# Notebook: a minibinder against a Rickettsia pyrophosphatase

The target is nucleoside triphosphate pyrophosphatase from Rickettsia rickettsii, possibly one domain of it. Structures and outcomes here are all computed: each result is a forecast of how binding changes, not a laboratory measurement.

Target sequence: MKQNRKNLPIILASSSPARIELLNRIKIIPSQIIPADIDETPNLRELPAPLAIRLAYEKAIKIASQIEESAIIIAADTVAAVGRRILPKATTYEEVKNCIKMLSGRRHRVYTGLCIIKKENDQLTVRQKIVQTIVKFKKLSDEEINFYCSLDEGIDKAGGCKISGYAEAFISFISGSYSNVMGLPLFETVNALTSLGFRCSSIMPAKMNYCHSAT

Starting binder, the first parent sequence: MKSKFEFTKDGREVTIELDEDKGKITAKEGNISIEFEFEGADNKAEREELFKQMLKQSIEQIEELRKNQ

Co-folded model of the target and the binder:
């Protein structure tokens, strides 16, 4: 007769606030958050989907190599693309503007590479998935583009836009996972965790301990 | 289409399973199990290219992880 066993601790190999928030939506509080800090430079002529999963894998395996305890490591990397063209993670006003001009009035793809590693004793099980979402922006006027850039919300975002911010007002069509565009596809994450023996329906509410604070 | 390949490298058995219809690749060697699954190819040629790239990555990953054990 099989015994009940406790879930392995979850380690998130990302400092992304969006990914932390997304895990919280499915009641997963990572026991540790350890940013991987890898070289994210694309290889020569690397296509968007292979890039996303390669980086997700490299983040996950780096953290897996640094820990000694049994754990499940979740890593992801999100890439916005128009056709085969990888849009940058915009870091300046001008980069945001260039990205938004490219997205205006057309469909683009957001790929998230998802890598989940179960490290248990001497066993290493790696689950990797490339998840695509199609997003279409309405045609934007120069005034709308300049206004969006003035909000600064596109800074440090793949493709120069924050899907859960003002840029959502530009979306005329979305096919696929909204959480994938935010940076972590929740449907695929739960499926991968389940395939690794993690029981999402057995998660204990972590926040009950807040009620016991003496101070 | 499903395919299965088994071979020995440096004295260790490697098994690779491919499911082209589902875009899925599984690679196993000893205590290491790797799985890829993908979606989102626009046409047959792009899907075949993506599949080849993911297969190459799977082989590279199994070799890398073996060296670190």
């Amino acid at each position: 007769m099989k015994q009940n066993r406790k879930n392995l601790p979850i380690i998130l190999a990302s400092s992304s606030p969006a990914r932390i928030e997304l895990l919280n939506r499915i009641k997963i509080i990572p026991s540790q958050i350890i940013p991987a800090d890898i070289d994210e430079t694309p290889n020569l002529r690397e296509l968007p989907a292979p890039l996303a999963i390669r980086l997700a894998y490299e983040k996950a395996i780096k953290i897996a190599s640094q820990i000694e305890e049994s754990a499940i490591i979740i890593a992801a990397d999100t890439v916005a693309a128009v056709g085969r063209r990888i849009l940058p993670k915009a870091t300046t006003y001008e980069e945001v503007k260039n990205c938004i001009k490219m997205l205006s009035g057309r469909r683009h793809r957001v790929y998230t590479g998802l890598c989940i590693i179960k490290k248990e004793n001497d066993q290493l099980t790696v689950r990797q998935k490339i998840v695509q979402t199609i997003v279409k922006f309405k045609k934007l006027s120069d005034e709308e583009i300049n206004f969006y850039c003035s909000l600064d919300e596109g800074i440090d975002k793949a493709g120069g836009c924050k899907i859960s911010g003002y840029a959502e007002a530009f979306i005329s069509f979305i096919s696929g996972s909204y959480s994938n565009v935010m940076g972590l596809p929740l449907f695929e994450t739960v499926n991968a965790l389940t395939s690794l023996g993690f029981r999402c329906s057995s998660i204990m509410p972590a926040k009950m301990n807040y009620c016991h604070s003496a101070t | 289409m499903k395919s299965k390949f088994e071979f020995t490298k440096d004295g260790r058995e490697v098994t690779i399973e491919l499911d082209e219809d589902k875009g899925k690749i599984t690679a196993k060697e000893g205590n290491i199990s790797i799985e890829f699954e993908f979606e989102g190819a626009d046409n047959k040629a792009e899907r075949e290219e993506l599949f080849k790239q993911m297969l190459k990555q799977s082989i590279e990953q199994i070799e890398e992880l073996r060296k670190n054990q």

## The pairing strand and the helix beside it

Step 1 is I34F/F38W/Q53S/E64A. In the parent sequence, the binder's Ile34 packs against the target's Val126 and Phe38 against Ile130. On the binder's helix, Gln53 grazes Leu47 and Pro50, while Glu64 hydrogen-bonds to Tyr57.

Tagged I34F/F38W/Q53S/E64A, the binder is now predicted to bind the target much less readily, so the parent stays. Phe34 and Trp38 keep their contacts, but Ala64 has none and Glu39 loses its backbone pairing with Ile130. The bulkier aromatics may crowd the strand, though the four swaps can't be separated.

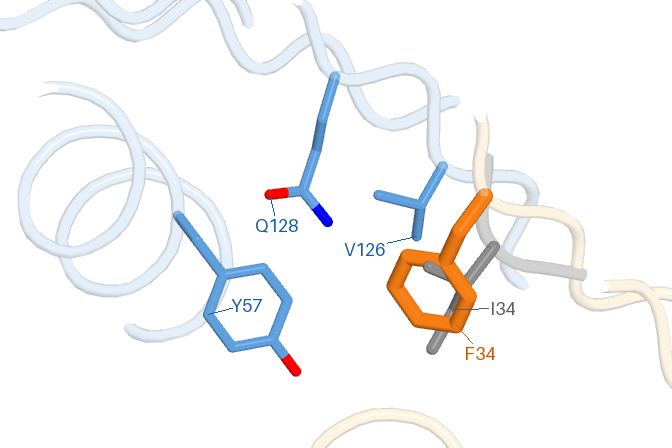
Close-up of I34F near the target's Tyr57, Val126 and Gln128, with the old side chain gray, the new one orange and target residues blue. Each close-up shows one of several predicted models, with close polar atoms joined by dashes; the discussion ignores those that don't recur across predictions.

Step 2 is K9I/N31K/F36L/A41E. Asn31, in a binder loop, hydrogen-bonds to the target's Asp122 and Gln123 and pairs through its backbone with Leu124. Phe36 packs on Ile53 and Gln128. Lys9 and Ala41 touch nothing steadily.

Relative to the parent sequence, this set seems to disfavor complex formation in the model, and it is dropped. Lys31 gains a salt bridge with Asp122 but loses the hydrogen bond to Gln123. Leu36 now meets Gln128 and Ile130, and Glu41 hydrogen-bonds to Tyr111. Charge attraction at Asp122 may not repay the lost polar contact, but no single swap is isolated.

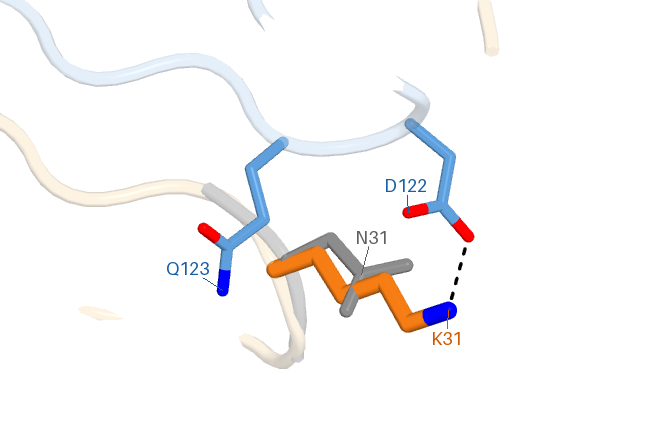
Close-up of N31K beside the target's Asp122 and Gln123.

Step 3 is F36L/Q53E/M54L/Q61D. Besides the Phe36 and Gln53 contacts already described, the parent's Met54 packs on Pro50, Ile53 and Ile130, and Gln61 packs on Tyr57 and hydrogen-bonds to Gln128.

Looking at this set, the predicted binding verdict is neutral, and the parent sequence is kept. Leu36 holds both of Phe36's contacts, and Leu54 keeps Pro50 and Ile130. Asp61 still packs on Tyr57 but loses Gln128, perhaps because its side chain is shorter. Trading one nonpolar side chain for another probably costs little here.

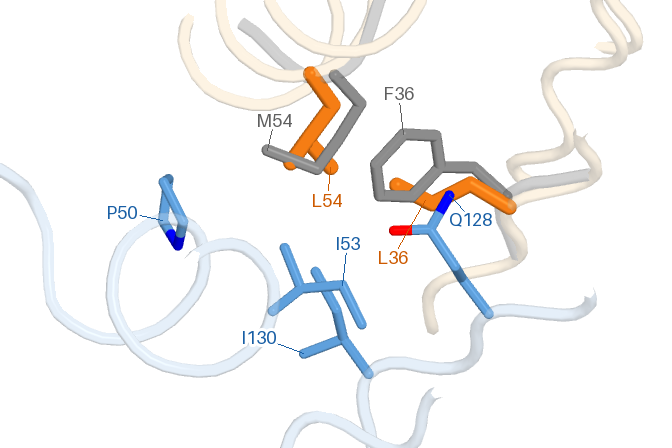
Close-up of M54L and F36L with the target's Pro50, Ile53, Gln128 and Ile130.

Step 4 is N31K/E39S/L50A/Q61E. Asn31 and Gln61 start with the contacts given above. Glu39 pairs by backbone with Ile130 and sits near the target's Glu188, a like charge. Leu50 packs on Pro50.

Under these swaps, the modelled interface becomes much weaker, and none is carried forward. Ser39 pairs with both Ile130 and Gln132, and Glu61 keeps its contacts. Lys31 loses its side-chain hydrogen bonds, this time without a salt bridge, and Ala50 touches nothing steadily. Alanine is probably too small to replace leucine against Pro50, though the blame may be shared.

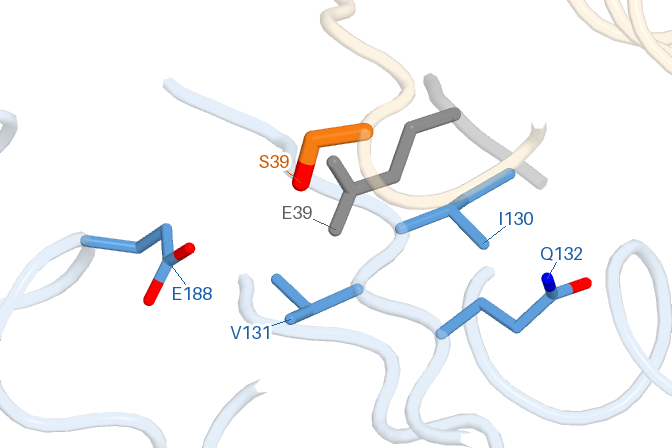
Close-up of E39S near the target's Ile130, Val131, Gln132 and Glu188.

## The strand's outward side chains and the helix end

Step 5 is E35M/F38L/L50G/L65K. Glu35 pairs by backbone with Val126 and Gln128, and its side chain packs on Arg127 and forms a salt bridge with it. Leu65, near the helix end, packs on Ile61 and Leu124. Phe38 and Leu50 rest on Ile130 and Pro50.

With this set, predicted binding weakens greatly, and the parent stays. The binder shifts on the target: Met35 pairs with Leu124 and Val126 instead, and Asn31 loses its packing and backbone pairing. Gly50 contacts nothing, while Lys65 hydrogen-bonds to the backbone of Asn121. Losing nonpolar side chains at 50 and 65 may loosen the helix's hold, but the swaps remain entangled.

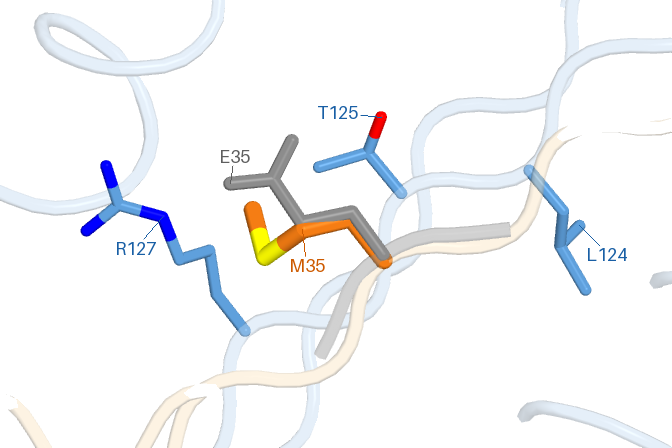
Close-up of E35M, the old binder laid onto the new pose, with the target's Leu124, Thr125 and Arg127.

Step 6 is S33R/E46Q/L50F/L65P. Ser33 pairs by backbone with Leu124 and Val126 and packs on Thr125. Glu46 has no steady contact, and Leu50 and Leu65 are as before.

Tagged S33R/E46Q/L50F/L65P, the binder is now expected to bind far less readily, and the set is discarded. The model settles on no trustworthy placement, so there are no new contacts to interpret. Proline tends to break helices, which makes L65P a plausible contributor, not a proven one.

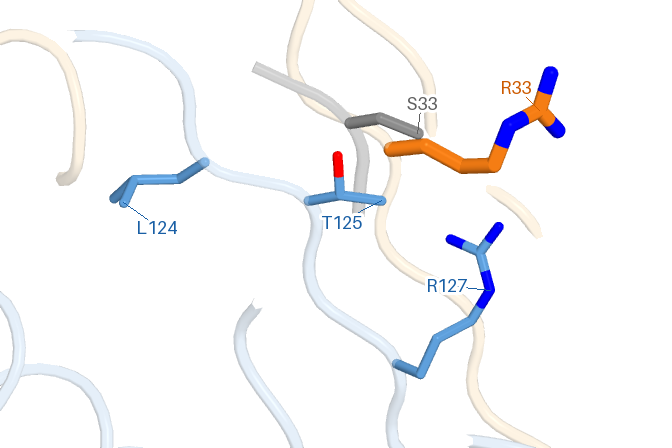
Close-up of S33R near the target's Leu124, Thr125 and Arg127.

Step 7 is E35W/F36K/E37T/E39V, four neighbors on the strand. Glu37 pairs by backbone with Gln128 and Ile130, and its side chain packs on Lys129 and forms a salt bridge with it. Glu35, Phe36 and Glu39 have the contacts described earlier.

Relative to the parent sequence, this set seems to strongly disfavor complex formation, by prediction, and it goes no further. Trp35 and Thr37 keep their backbone pairing, but both salt bridges vanish. Val39 loses its pairing with Ile130, and Lys36 keeps Gln128 but not Ile53. A charged lysine likely suits Ile53 less well than phenylalanine does.

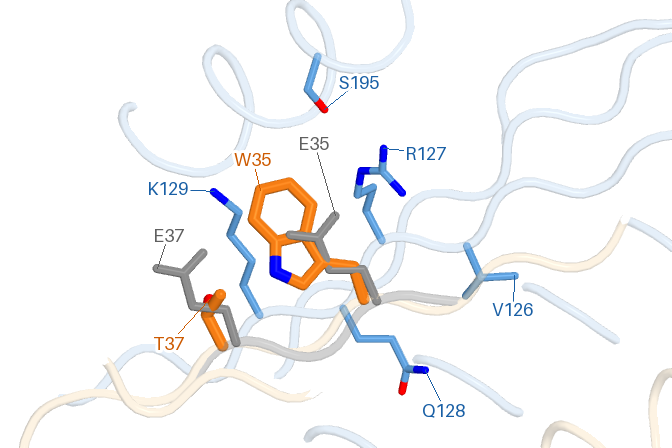
Close-up of E35W and E37T with the target's Val126, Arg127, Gln128, Lys129 and Ser195.

Step 8 is S33T/E35Q/A41E/I62L. Ser33 and Glu35 sit in the strand pairing, the latter bridged to Arg127. Ala41 and Ile62 have no steady contact.

Looking at this set, the predicted binding verdict is favorable. All four swaps are carried forward as the new parent sequence. Thr33 repeats serine's contacts, and Gln35 replaces the salt bridge with a hydrogen bond to Arg127. Glu41 only grazes Gln132, Leu62 touches nothing, and Leu50 now reaches Ile130. Threonine's branched side chain often suits strands and may help, but several other contacts disappear, so the contacts don't settle the cause.

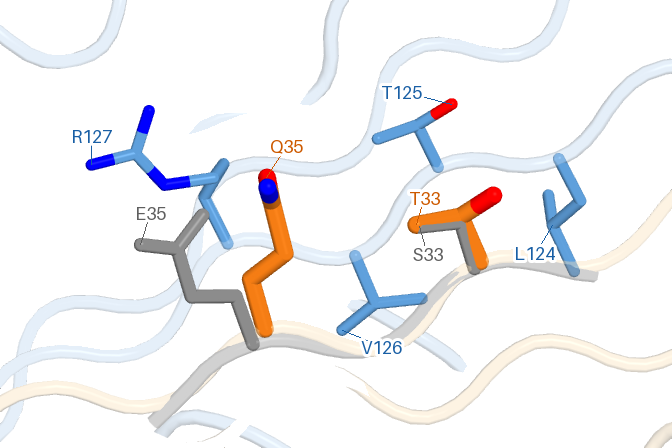
Close-up of E35Q and S33T with the target's Leu124, Thr125, Val126 and Arg127.

## Arg127 and its neighbors

Step 9 is Q35R/F36Y/E41R/D42N. In the new parent, Gln35 hydrogen-bonds to Arg127, Phe36 packs on Ile53, Gln128 and Ile130, Glu41 grazes Gln132, and Asp42 is free of steady contacts.

Under these swaps, the interface is predicted to become weaker, and the parent is retained. Arg41 packs on Ile134 and hydrogen-bonds to Ser175, and Asn42 hydrogen-bonds to Gln132. Tyr36, however, loses Ile53, and Arg35 sits close to Arg127. Repulsion between those like charges is a likely cost, though not an isolated one.

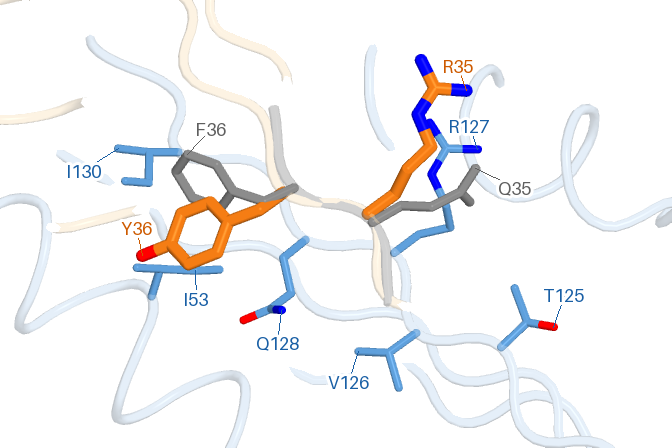
Close-up of Q35R and F36Y near the target's Ile53, Thr125, Val126, Arg127, Gln128 and Ile130.

Step 10 is K9I/Q35I/M54V/Q61E. Lys9 has no steady contact and Gln35 is bonded to Arg127. Met54 packs on Pro50 and Ile53, and Gln61 on Tyr57, with a hydrogen bond to Gln128.

With this set, modelled binding weakens, and nothing is adopted. Ile35 keeps its backbone pairing and packing, Glu61 keeps both its contacts, and Val54 merely grazes Ile130. Isoleucine's side chain can't hydrogen-bond to Arg127, which may account for part of the loss.

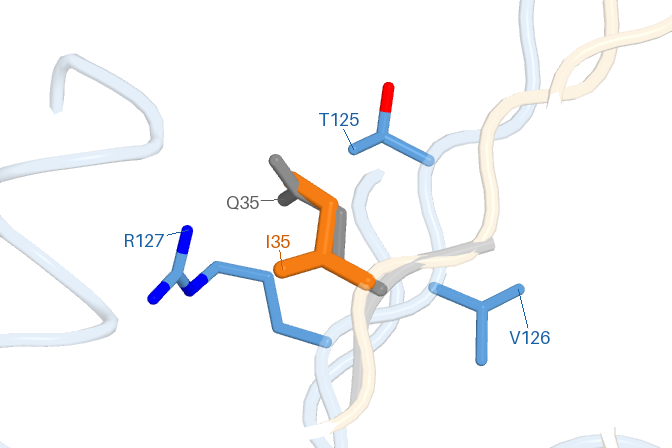
Close-up of Q35I with the target's Thr125, Val126 and Arg127.

Step 11 is T33F/F36E. Thr33 pairs by backbone with Leu124 and Val126 and packs on Thr125, while Phe36 covers Ile53, Gln128 and Ile130.

Tagged T33F/F36E, the binder is now predicted to bind much less readily, leaving the parent unchanged. Phe33 packs on Thr125 and Arg127 but pairs only with Val126. Glu36 hydrogen-bonds to Gln128 and leaves both isoleucines. A charged side chain is probably a poor replacement for phenylalanine there, although T33F may contribute too.

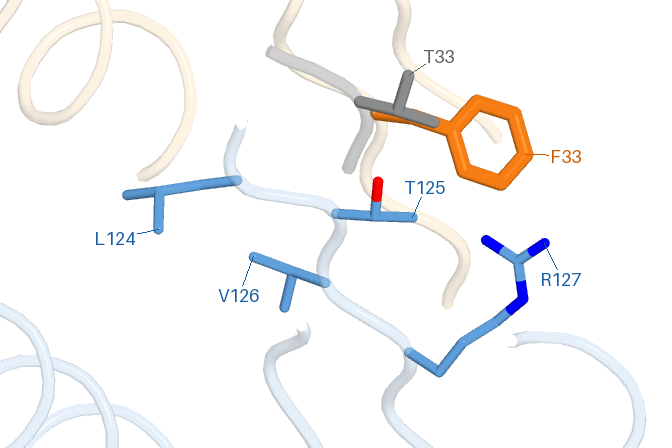
Close-up of T33F near the target's Leu124, Thr125, Val126 and Arg127.

## The helix face over Pro50

Step 12 is L50Y/L65K. Leu50 packs on Pro50 and Ile130, and Leu65 on Ile61 and Leu124.

Relative to the parent sequence, the pair seems to strongly disfavor complex formation in the computed result, and it is rejected. No reliable placement emerges, so no new contacts can be read. Lysine puts a charge where leucine met nonpolar side chains, a possible cause that this pair alone can't separate from L50Y.

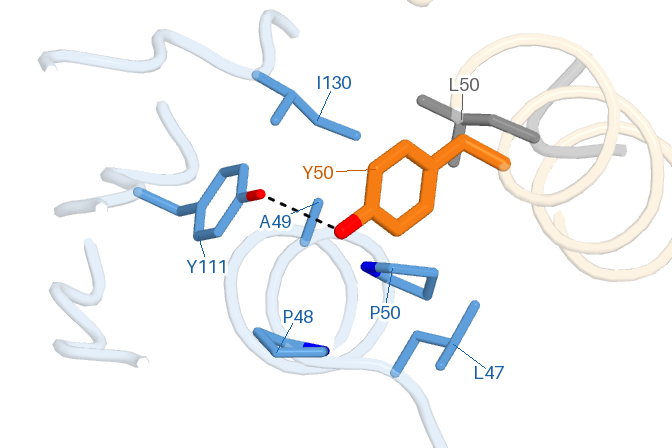
Close-up of L50Y with the target's Leu47, Pro48, Ala49, Pro50, Tyr111 and Ile130.

Step 13 is L50Y/Q53W. Leu50 starts on Pro50 and Ile130, and Gln53 on Pro50.

Looking at the pair, the predicted verdict is neutral, and the parent sequence stands. Tyr50 packs on Ala49 and Pro50, and Trp53 on Pro50 and Ile53, while Met54 loses both of its contacts. The new aromatics may make up for what methionine gives up. Tyr50 is evidently tolerable in this company, which casts more suspicion on L65K in step 12.

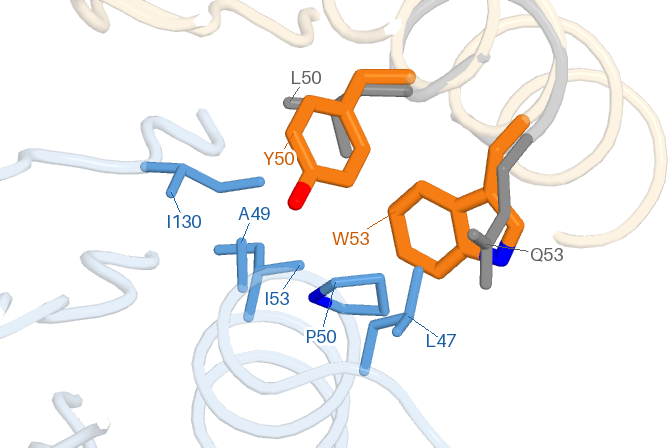
Close-up of L50Y and Q53W with the target's Leu47, Ala49, Pro50, Ile53 and Ile130.

## Val126, Gln128 and the strand's edges

Step 14 is I32L/I34M. Ile32 grazes Leu124, and Ile34 packs on Val126.

Under this pair, the interface is predicted to become weaker, and neither swap is kept. Leu32 packs more firmly on Leu124 and Met34 stays on Val126. The contacts don't explain the loss.

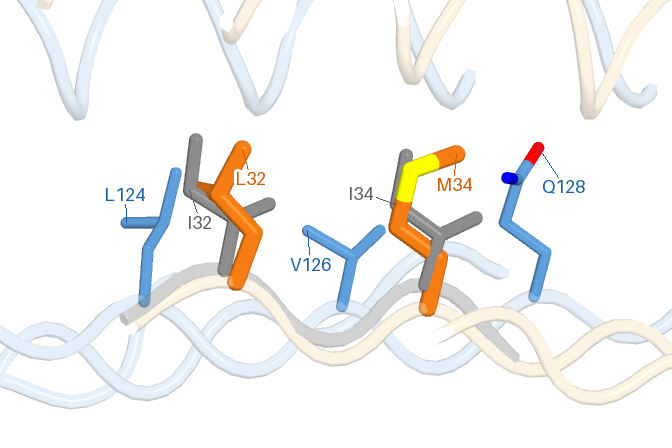
Close-up of I34M and I32L near the target's Leu124, Val126 and Gln128.

Step 15 is I34T/E37T/Q53R/L65M. Ile34 rests on Val126, Glu37 is bridged to Lys129, Gln53 packs on Pro50, and Leu65 on Ile61 and Leu124.

With this set, predicted binding weakens, and the parent remains. Thr34 keeps Val126 and adds a hydrogen bond to Gln128, Arg53 stays on Pro50, and Met65 adds Val126. Thr37 retains only backbone pairing. Losing the attraction between Glu37 and Lys129 may matter, but it comes with three other swaps.

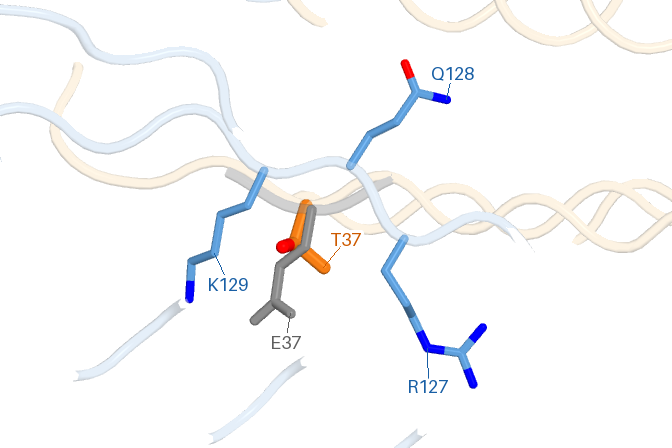
Close-up of E37T with the target's Arg127, Gln128 and Lys129.

Step 16 is F38W/L65M. Phe38 grazes Ile130, and Leu65 packs on Ile61 and Leu124.

Tagged F38W/L65M, the binder is now expected to bind less readily, and the pair is set aside. Trp38 packs on Ile130, and Met65 touches Tyr57, Ile61, Leu124 and Val126. These added contacts don't explain the weaker result; tryptophan's bulk may carry a cost they don't show.

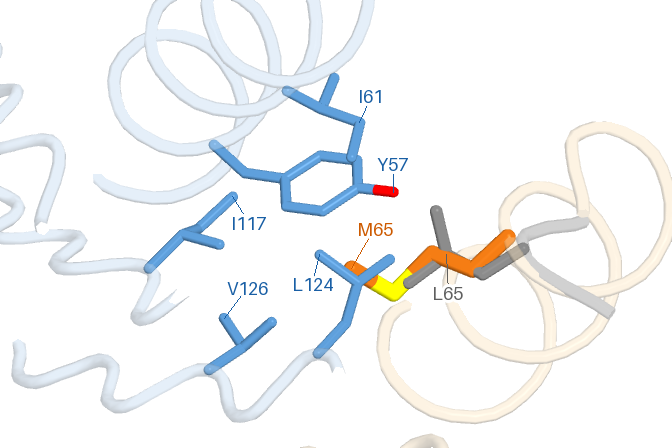
Close-up of L65M with the target's Tyr57, Ile61, Ile117, Leu124 and Val126.

Step 17 is I34N/D42M. Ile34 packs on Val126, and Asp42 has no steady contact.

Relative to the parent sequence, the pair seems to favor complex formation, by prediction, and both swaps are carried forward. Asn34 keeps Val126 and hydrogen-bonds to Gln128. Met42 grazes Ala49, Tyr111 and Gln132, Glu41's backbone hydrogen-bonds to Gln132, and Glu64 regains Tyr57. The polar match at Gln128 may help, but Thr34 made it too in a weaker set, so it can't be the whole story.

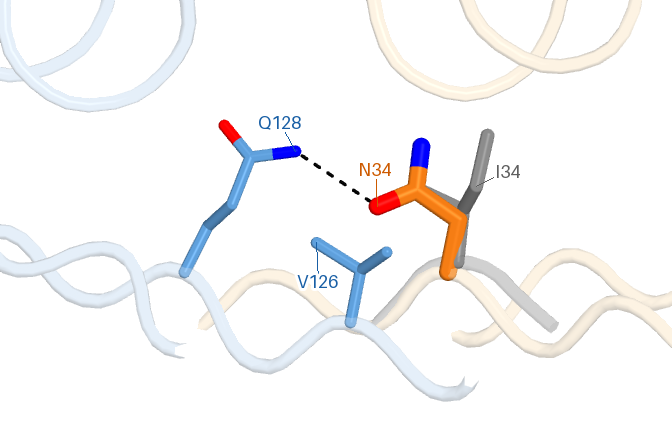
Close-up of I34N near the target's Val126 and Gln128.

## What this target wants from a binder

The parent sequence after step 17 is the best design overall, predicted to bind better than the start. It carries S33T, I34N, E35Q, A41E, D42M and I62L.

Final binder: MKSKFEFTKDGREVTIELDEDKGKITAKEGNITNQFEFEGEMNKAEREELFKQMLKQSIEQLEELRKNQ

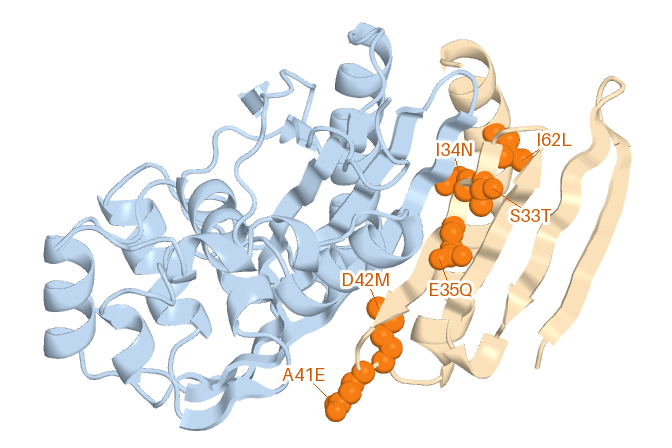
The whole final complex, target pale blue and binder pale orange, with side chains that differ from the start as orange spheres.

The predictions favor a binder strand, residues 33 to 39, paired by backbone with the target's 124 to 132 stretch. Along it, they favor small threonine at 33, asparagine at 34, and uncharged, polar glutamine at 35 facing Arg127. Position 36 wants a nonpolar side chain: leucine held level in one set, while lysine and glutamate appeared only in much weaker ones. Glutamate at 37 is the safer choice near Lys129, though the final model shows only its backbone pairing. Phenylalanine at 38 is preferred to tryptophan, which weakened both sets containing it.

In the loop before the strand, asparagine at 31 suits Asp122 better than lysine, as far as mixed sets can show. On the helix, the predictions favor leucine at 50, with tyrosine tolerated beside Trp53, and methionine or leucine at 54. Alanine and glycine at 50 are best avoided. Leucine is favored at 65, where lysine and proline came only with large losses. Most swaps were tried together, so these remain leanings, not rules.